# Design review: a minibinder against an actinomycete alpha/beta hydrolase fold protein

The target is an alpha/beta hydrolase fold domain-containing protein from Actinomycetes, possibly one domain of a longer chain. The site is a largely hydrophobic surface formed by a strand near the N-terminus and the helices on either side.

Target sequence: MVAVVGESAGAGLAGALRVRAREQNLPMPAAGVLFSPYADLTLSGASMTTKIAVDPSFTPDAIALRAKDYTGAADPADPLISPVFANLRGLPPLLIQAGSNELLLDDAVRLAARAAADDVPVTLEVTPGVPHLFQAFAPMLDEGEAALSRVTAFLHAAFTLPPRTRTTARPHPDNVEPNG

Starting binder, 64 residues: MRVVRLRVKISKDENGKLEAEIVDVEVIADTDDEVEAFEVIQESDEYYVDDDGNIYIDIYFVSA

Computed backbone of the complex, before any changes:
């Protein structure tokens, strides 16, 4: 069994590609783990304003520049790049972790709410007082190490449950999911 | 725990529709220390954009 994992923009994409995998008969991961997701490229989350004074990693201008790089001429509300707008129904269990001191806090909160509204098993963990991708400080930061330990516990639980119905399509030569 | 990095190219077709394609695959960790496996993920770059406007983003598959 495999899980999909992503961080920041990759977490947003990992969330969105679970939807695409359902549509395209790709192997469905048994679970998803998203670190500090960048999940709304319209930048409409309230934390973009309320967390300015405490986010040590980004300013609103820096986030806006990244969103512009990302979207180019595409619609920033496209669910492939902004999964807060996606239909998540029928997708596997999801763990979302975020720090409270990040502009992207409400991306994480809103993605969890979207998952909940679509009956996806979802766990949202918000660690107070830590920044964007705080897990990267794990050996030096107790909160980071504790967060990663909870990820392993989540995956162990997800891998011991009966798999949900999923496509078992044979991998293509450039398909990269190892079967466990 | 095995960690496989998938590099995903996001591009726009002639009709303006977004497409996603896996363009690289690499095993970046194979270890019994599961917390260490996630620390390897944290060391990766997040994304880049090429001169044609295509976006490259990494995601990971993790297996026990």
């Amino acid at each position: 069994m495999v899980a999909v994992v992503g961080e920041s923009a990759g977490a947003g994409l990992a969330g969105a590609l679970r939807v695409r995998a359902r549509e395209q008969n790709l192997p469905m991961p048994a679970a998803g783990v998203l670190f500090s997701p960048y999940a709304d490229l319209t930048l409409s989350g309230a934390s973009m304003t309320t967390k300015i004074a405490v986010d040590p990693s980004f300013t609103p201008d820096a986030i806006a520049l990244r969103a512009k790089d990302y979207t180019g001429a595409a619609d920033p509300a496209d669910p492939l790049i902004s999964p807060v707008f996606a239909n998540l129904r029928g997708l596997p269990p999801l763990l979302i972790q975020a720090g409270s001191n990040e502009l992207l806090l409400d991306d994480a909160v809103r993605l969890a709410a979207r998952a909940a509204a679509d009956d996806v098993p979802v766990t949202l963990e918000v660690t107070p007082g830590v920044p964007h991708l705080f897990q990267a400080f794990a050996p030096m930061l107790d909160e980071g190490e504790a967060a990663l330990s909870r990820v392993t516990a989540f995956l162990h639980a997800a891998f011991t449950l009966p798999p949900r119905t999923r496509t078992t399509a044979r991998p293509h030569p450039d398909n990269v999911e190892p079967n466990g | 725990m095995r960690v496989v990095r998938l590099r995903v190219k996001i591009s726009k077709d002639e009709n303006g529709k977004l497409e996603a394609e896996i363009v690289d695959v690499e095993v970046i960790a194979d270890t019994d220390d599961e917390v260490e496996a996630f620390e390897v993920i944290q060391e990766s770059d997040e994304y880049y954009v090429d001169d044609d406007g295509n976006i490259y983003i990494d995601i990971y598959f993790v297996s026990a």

The binder's fourth strand pairs with the target strand through backbone hydrogen bonds, from Y60 to target V5 and from V62 to target A3. Its sheet packs against target L13, L17 and Y70, while its helix meets target L148, V151 and T152.

All structures and binding outcomes here come from computational prediction, with nothing measured at the bench. Each mutant is compared with the template, meaning the best design so far. Residues belong to the binder unless marked as the target's.

## 1. L18→F + Y60→I

Predicted affinity falls sharply with L18→F + Y60→I. In the template, L18 on the second strand touches target A74, D78, L80 and I81, and Y60 lies against target V5. The mutant cannot be placed reliably, so contacts cannot show which swap does the harm.

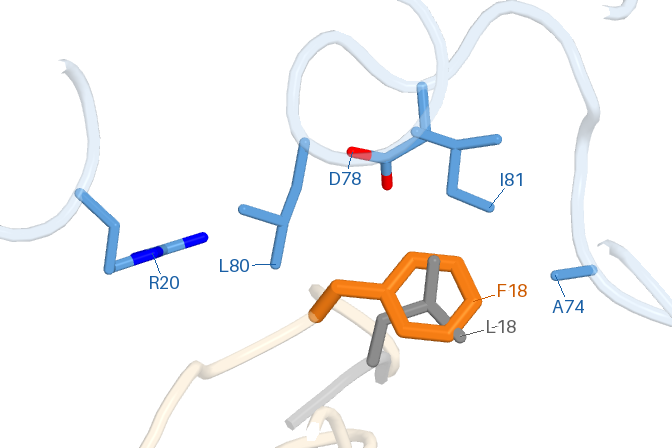
L18→F near target A74, D78, L80 and I81, with the old side chain gray, the new one orange and target residues blue. Throughout, dashed lines are the polar contacts of just the one model drawn; only those that persist from model to model count as bonds in the text.

## 2. V25→E + I59→D

V25→E + I59→D is computed to be unfavorable. Position 25 has no stable target contact in either form. On the fourth strand, I59 meets target V4, G10, L13 and A14, whereas aspartate keeps only target V4. Burying a charge in this nonpolar patch is the likely cost, though neither swap is tested alone.

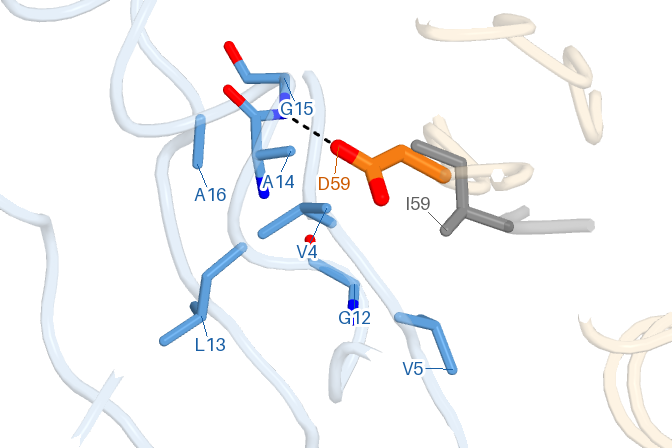
I59→D with target V4, L13 and A14.

## 3. V4→F

V4→F leaves predicted affinity about level. Neither side chain at this first-strand position engages the target steadily. Elsewhere, I22 gains a backbone hydrogen bond to target Q24 and L18 loses target L80, with no evident net benefit.

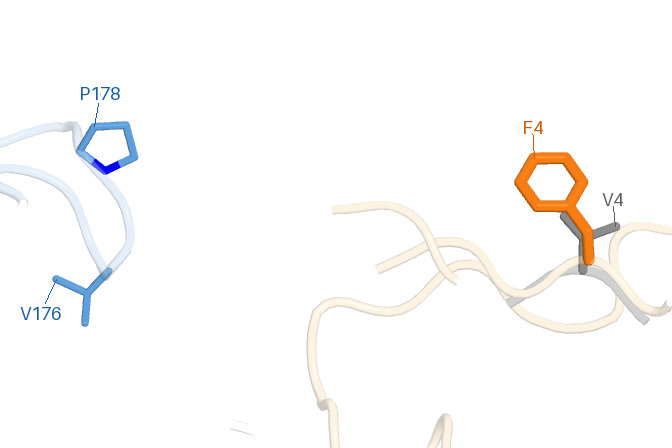
V4→F with target V176 and P178.

## 4. E34→W + Y60→R

The pair E34→W + Y60→R is computed to be strongly unfavorable. The template's E34, on the helix, rests against target T152 and hydrogen-bonds to target H156. Tryptophan may forfeit that bond, and arginine would bring a charge beside target V5. With no dependable model of the complex, both explanations remain conjecture.

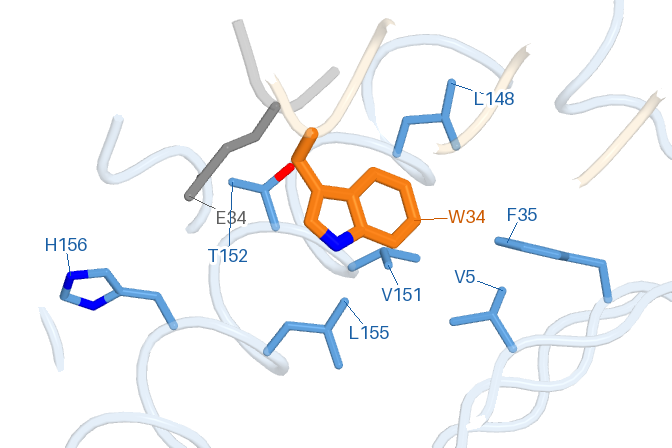
E34→W with target L148, T152 and H156.

## 5. V8→R

With V8→R, predicted affinity falls steeply. V8, on the first strand, sits against target L13 and L17, and the arginine mutant has no convincing bound arrangement. Those two leucines probably offer a charged group nothing to replace the water it would shed.

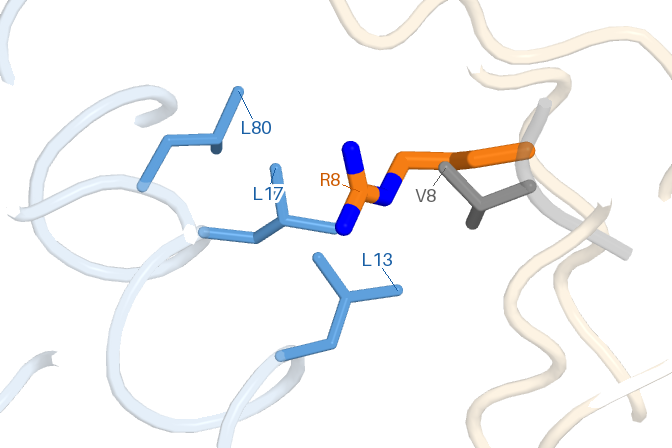
V8→R laid onto the template's pose, beside target L13, L17 and L80.

## 6. V4→S + E46→K

Predicted affinity falls for V4→S + E46→K. Position 4 still has no steady partner. Loop residue E46 touches and hydrogen-bonds to target S8, and lysine loses both interactions. Its positive charge may also be repelled by nearby target R66, although serine could contribute by weakening the binder's first strand.

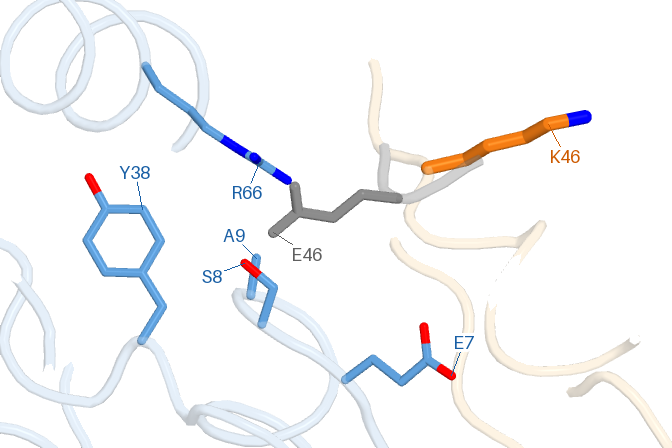
E46→K with target E7, S8 and R66.

## 7. V8→W

V8→W is computed to be roughly neutral. Tryptophan keeps valine's contacts with target L13 and L17 and extends to target R20, Q24 and L26. Taken with the arginine mutant, this suggests that nonpolar character matters more here than size. The starting design remains the template.

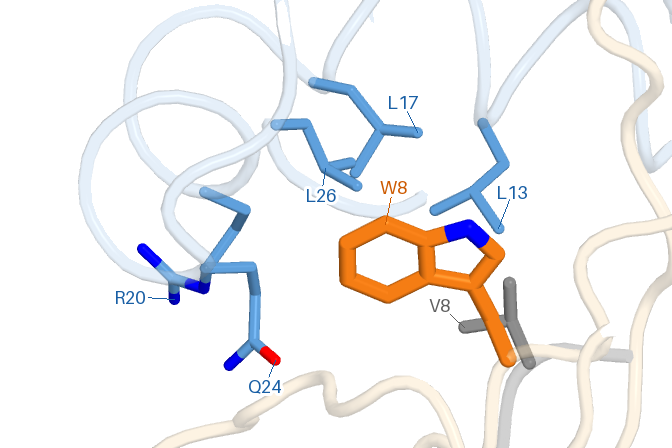
V8→W with target L13, L17, R20, Q24 and L26.

## 8. F38→L

Predicted affinity rises sharply with F38→L. From the helix, phenylalanine contacts target F35, L148 and V151. Leucine keeps the latter two, and I57 gains target A9. The contacts alone do not explain so large a gain, but a smaller, more flexible hydrophobic side chain may let the binder seat better. This mutant becomes the template.

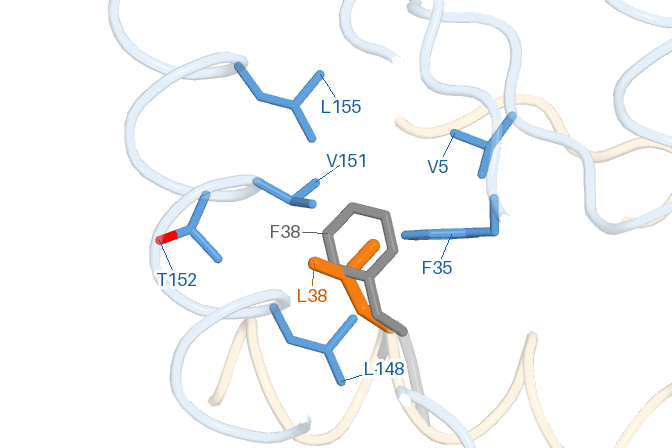
F38→L with target F35, L148 and V151.

## 9. D45→S

D45→S makes little difference to predicted affinity. The loop aspartate has no steady partner, while serine hydrogen-bonds to target E7. A neutral hydroxyl suits a carboxylate neighbor, but Y47 also loses target D69, perhaps offsetting the bond. The template is unchanged.

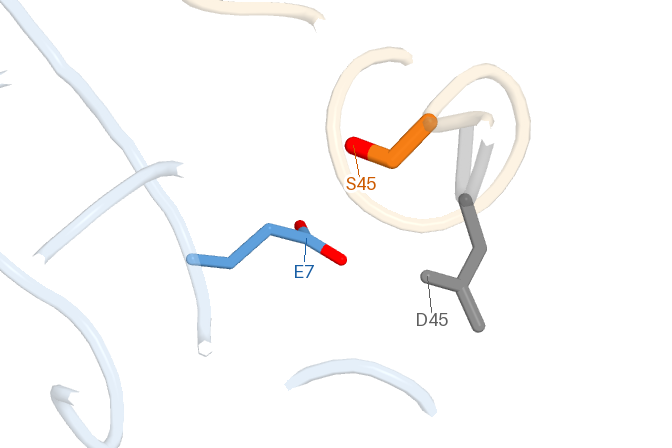
D45→S beside target E7.

## 10. I10→V + E34→R

Together, I10→V + E34→R are computed to be highly unfavorable. On the first strand, I10 packs against target L13, which the shorter valine only grazes. Arginine at 34 keeps target T152 but loses glutamate's packing and hydrogen bond with target H156. Both sheet and helix give up contact, and either loss could matter.

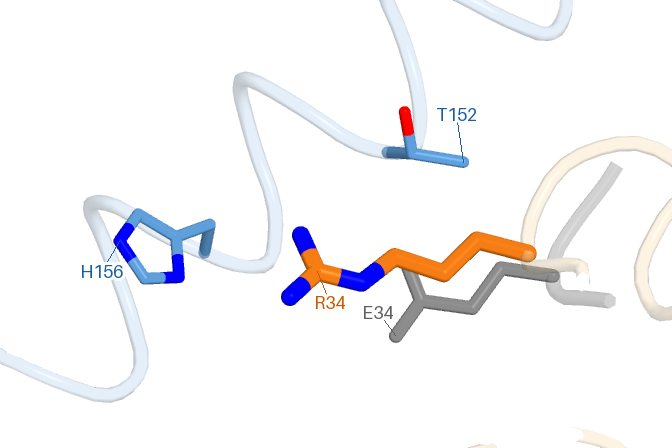
E34→R with target T152 and H156.

## 11. A20→L

A20→L is computed to be favorable. In the current template, this second-strand alanine makes no lasting contact, whereas leucine reaches target L13, plausibly filling space over the hydrophobic patch. I10 also gains target Y70, and K12 hydrogen-bonds to that tyrosine's backbone, while some packing on target A74 and D69 disappears. The swap joins F38→L in the template.

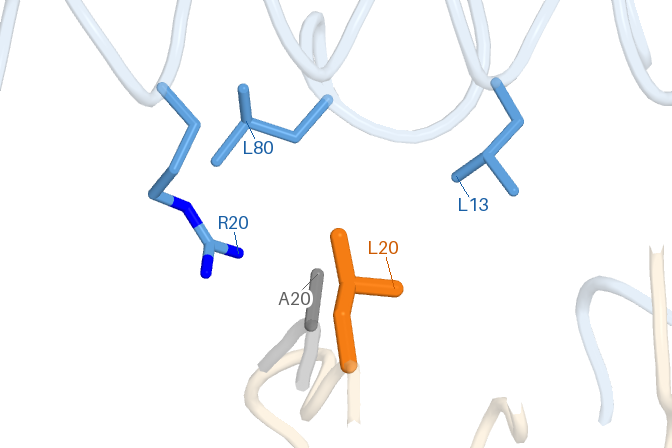
A20→L with target L13, R20 and L80.

## 12. Q42→L + I59→V

Predicted affinity holds about steady with Q42→L + I59→V. On the helix, leucine retains glutamine's contacts with target Q135 and A136 and adds target F35 and L148, though L38 loses target L148. Valine at 59 keeps target G10, L13 and A14 and adds target L17. The hydrophobic packing appears to be redistributed without improving, and neither swap is kept.

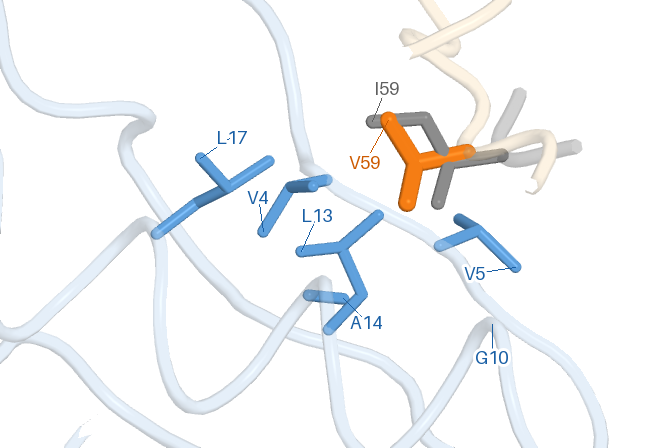
I59→V with target G10, L13, A14 and L17.

## 13. E46→Q

E46→Q has no clear effect on predicted affinity. In this template, glutamate hydrogen-bonds to target S8 and forms a salt bridge with target R66, and glutamine maintains neither. These interactions therefore seem dispensable, so the decline in mutant 6 more likely reflects the positive charge or the accompanying V4→S.

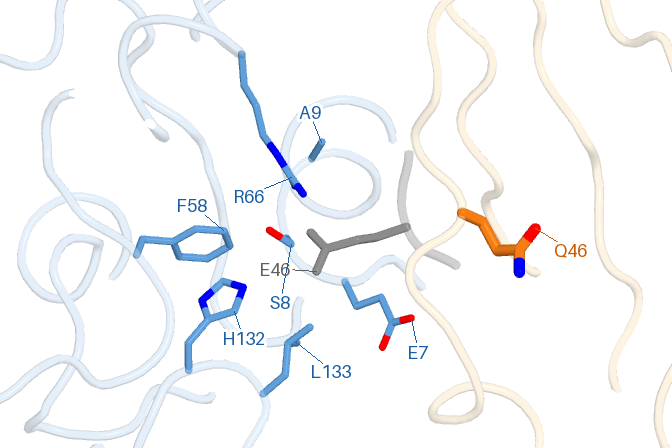
E46→Q with target E7, S8 and R66.

## 14. E39→H + V62→E

For E39→H + V62→E, predicted affinity falls a long way. In the template, E39 on the helix touches target A138, while V62 pairs with target A3 and packs against target V5. No trustworthy pose emerges for the mutant. Glutamate may disrupt the pairing, being charged and less suited to a strand than valine, but histidine's role cannot be excluded.

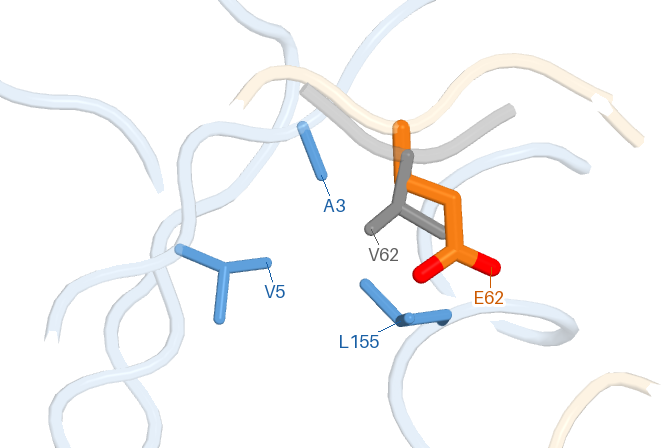
V62→E with target A3, V5 and L155.

## 15. D45→S + Y60→F

Predicted affinity rises with D45→S + Y60→F. Serine again adds a hydrogen bond to target E7, while E46 loses its salt bridge. Phenylalanine preserves tyrosine's backbone bond and packing with target V5, and may suit that nonpolar surface better for lacking a hydroxyl. The neutral result for D45→S alone points toward Y60→F or the combination, but it comes from an earlier template, so credit is uncertain. Both swaps are carried forward.

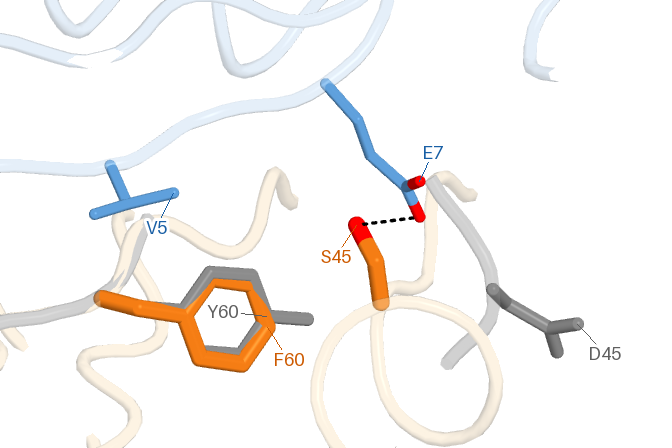
D45→S + Y60→F with target V5 and E7.

## 16. S63→T

S63→T is computed to be essentially neutral. At the end of the fourth strand, serine only brushes target M1, V2 and F159. Threonine packs against target V2, as F61 now does, but I10 loses target L13. The changes may cancel, and the template stands.

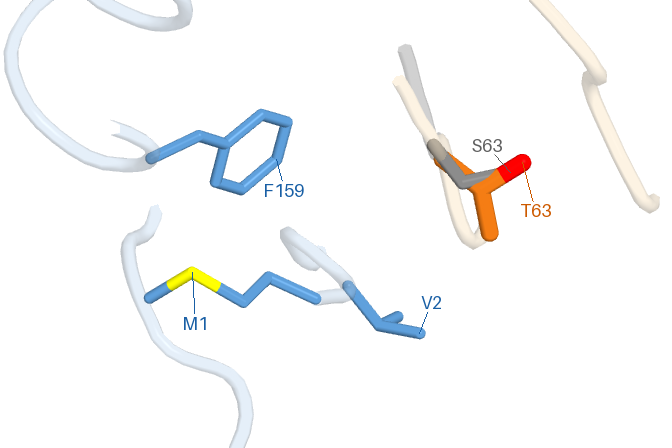
S63→T with target M1, V2 and F159.

## The resulting design

The best design carries A20→L + F38→L + D45→S + Y60→F. Its predicted binding is far better than the starting binder's, and its interface is modelled with confidence.

Final sequence: MRVVRLRVKISKDENGKLELEIVDVEVIADTDDEVEALEVIQESSEYYVDDDGNIYIDIFFVSA

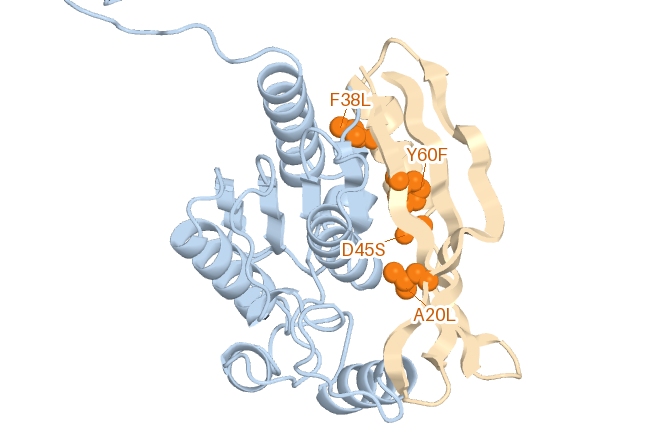
The whole final complex, with the target pale blue, the binder pale orange and side chains that differ from the start as orange spheres.

## What this target wants from a binder

The predictions favor a strand paired with target A3 and V5 and lined with nonpolar side chains: isoleucine or possibly valine at 59, phenylalanine at 60 and valine at 62. Beside it, hydrophobic residues at 8, 10, 20 and 57 cover target L13, L17 and Y70, with leucine preferred to alanine at 20. On the helix, leucine is strongly preferred to phenylalanine at 38, facing target L148 and V151. I10 and the E34 bond to target H156 look worth retaining, and S45 provides a partner for target E7, though the case for each rests on paired swaps.

The main thing to avoid is charge on the hydrophobic face. Every mutant with a charge at 8, 59, 60 or 62 is computed to be unfavorable, although only position 8 is tested alone. Lysine at 46 is also suspect. Extra contact from larger side chains at 8 or 63 is tolerated but brings no predicted gain.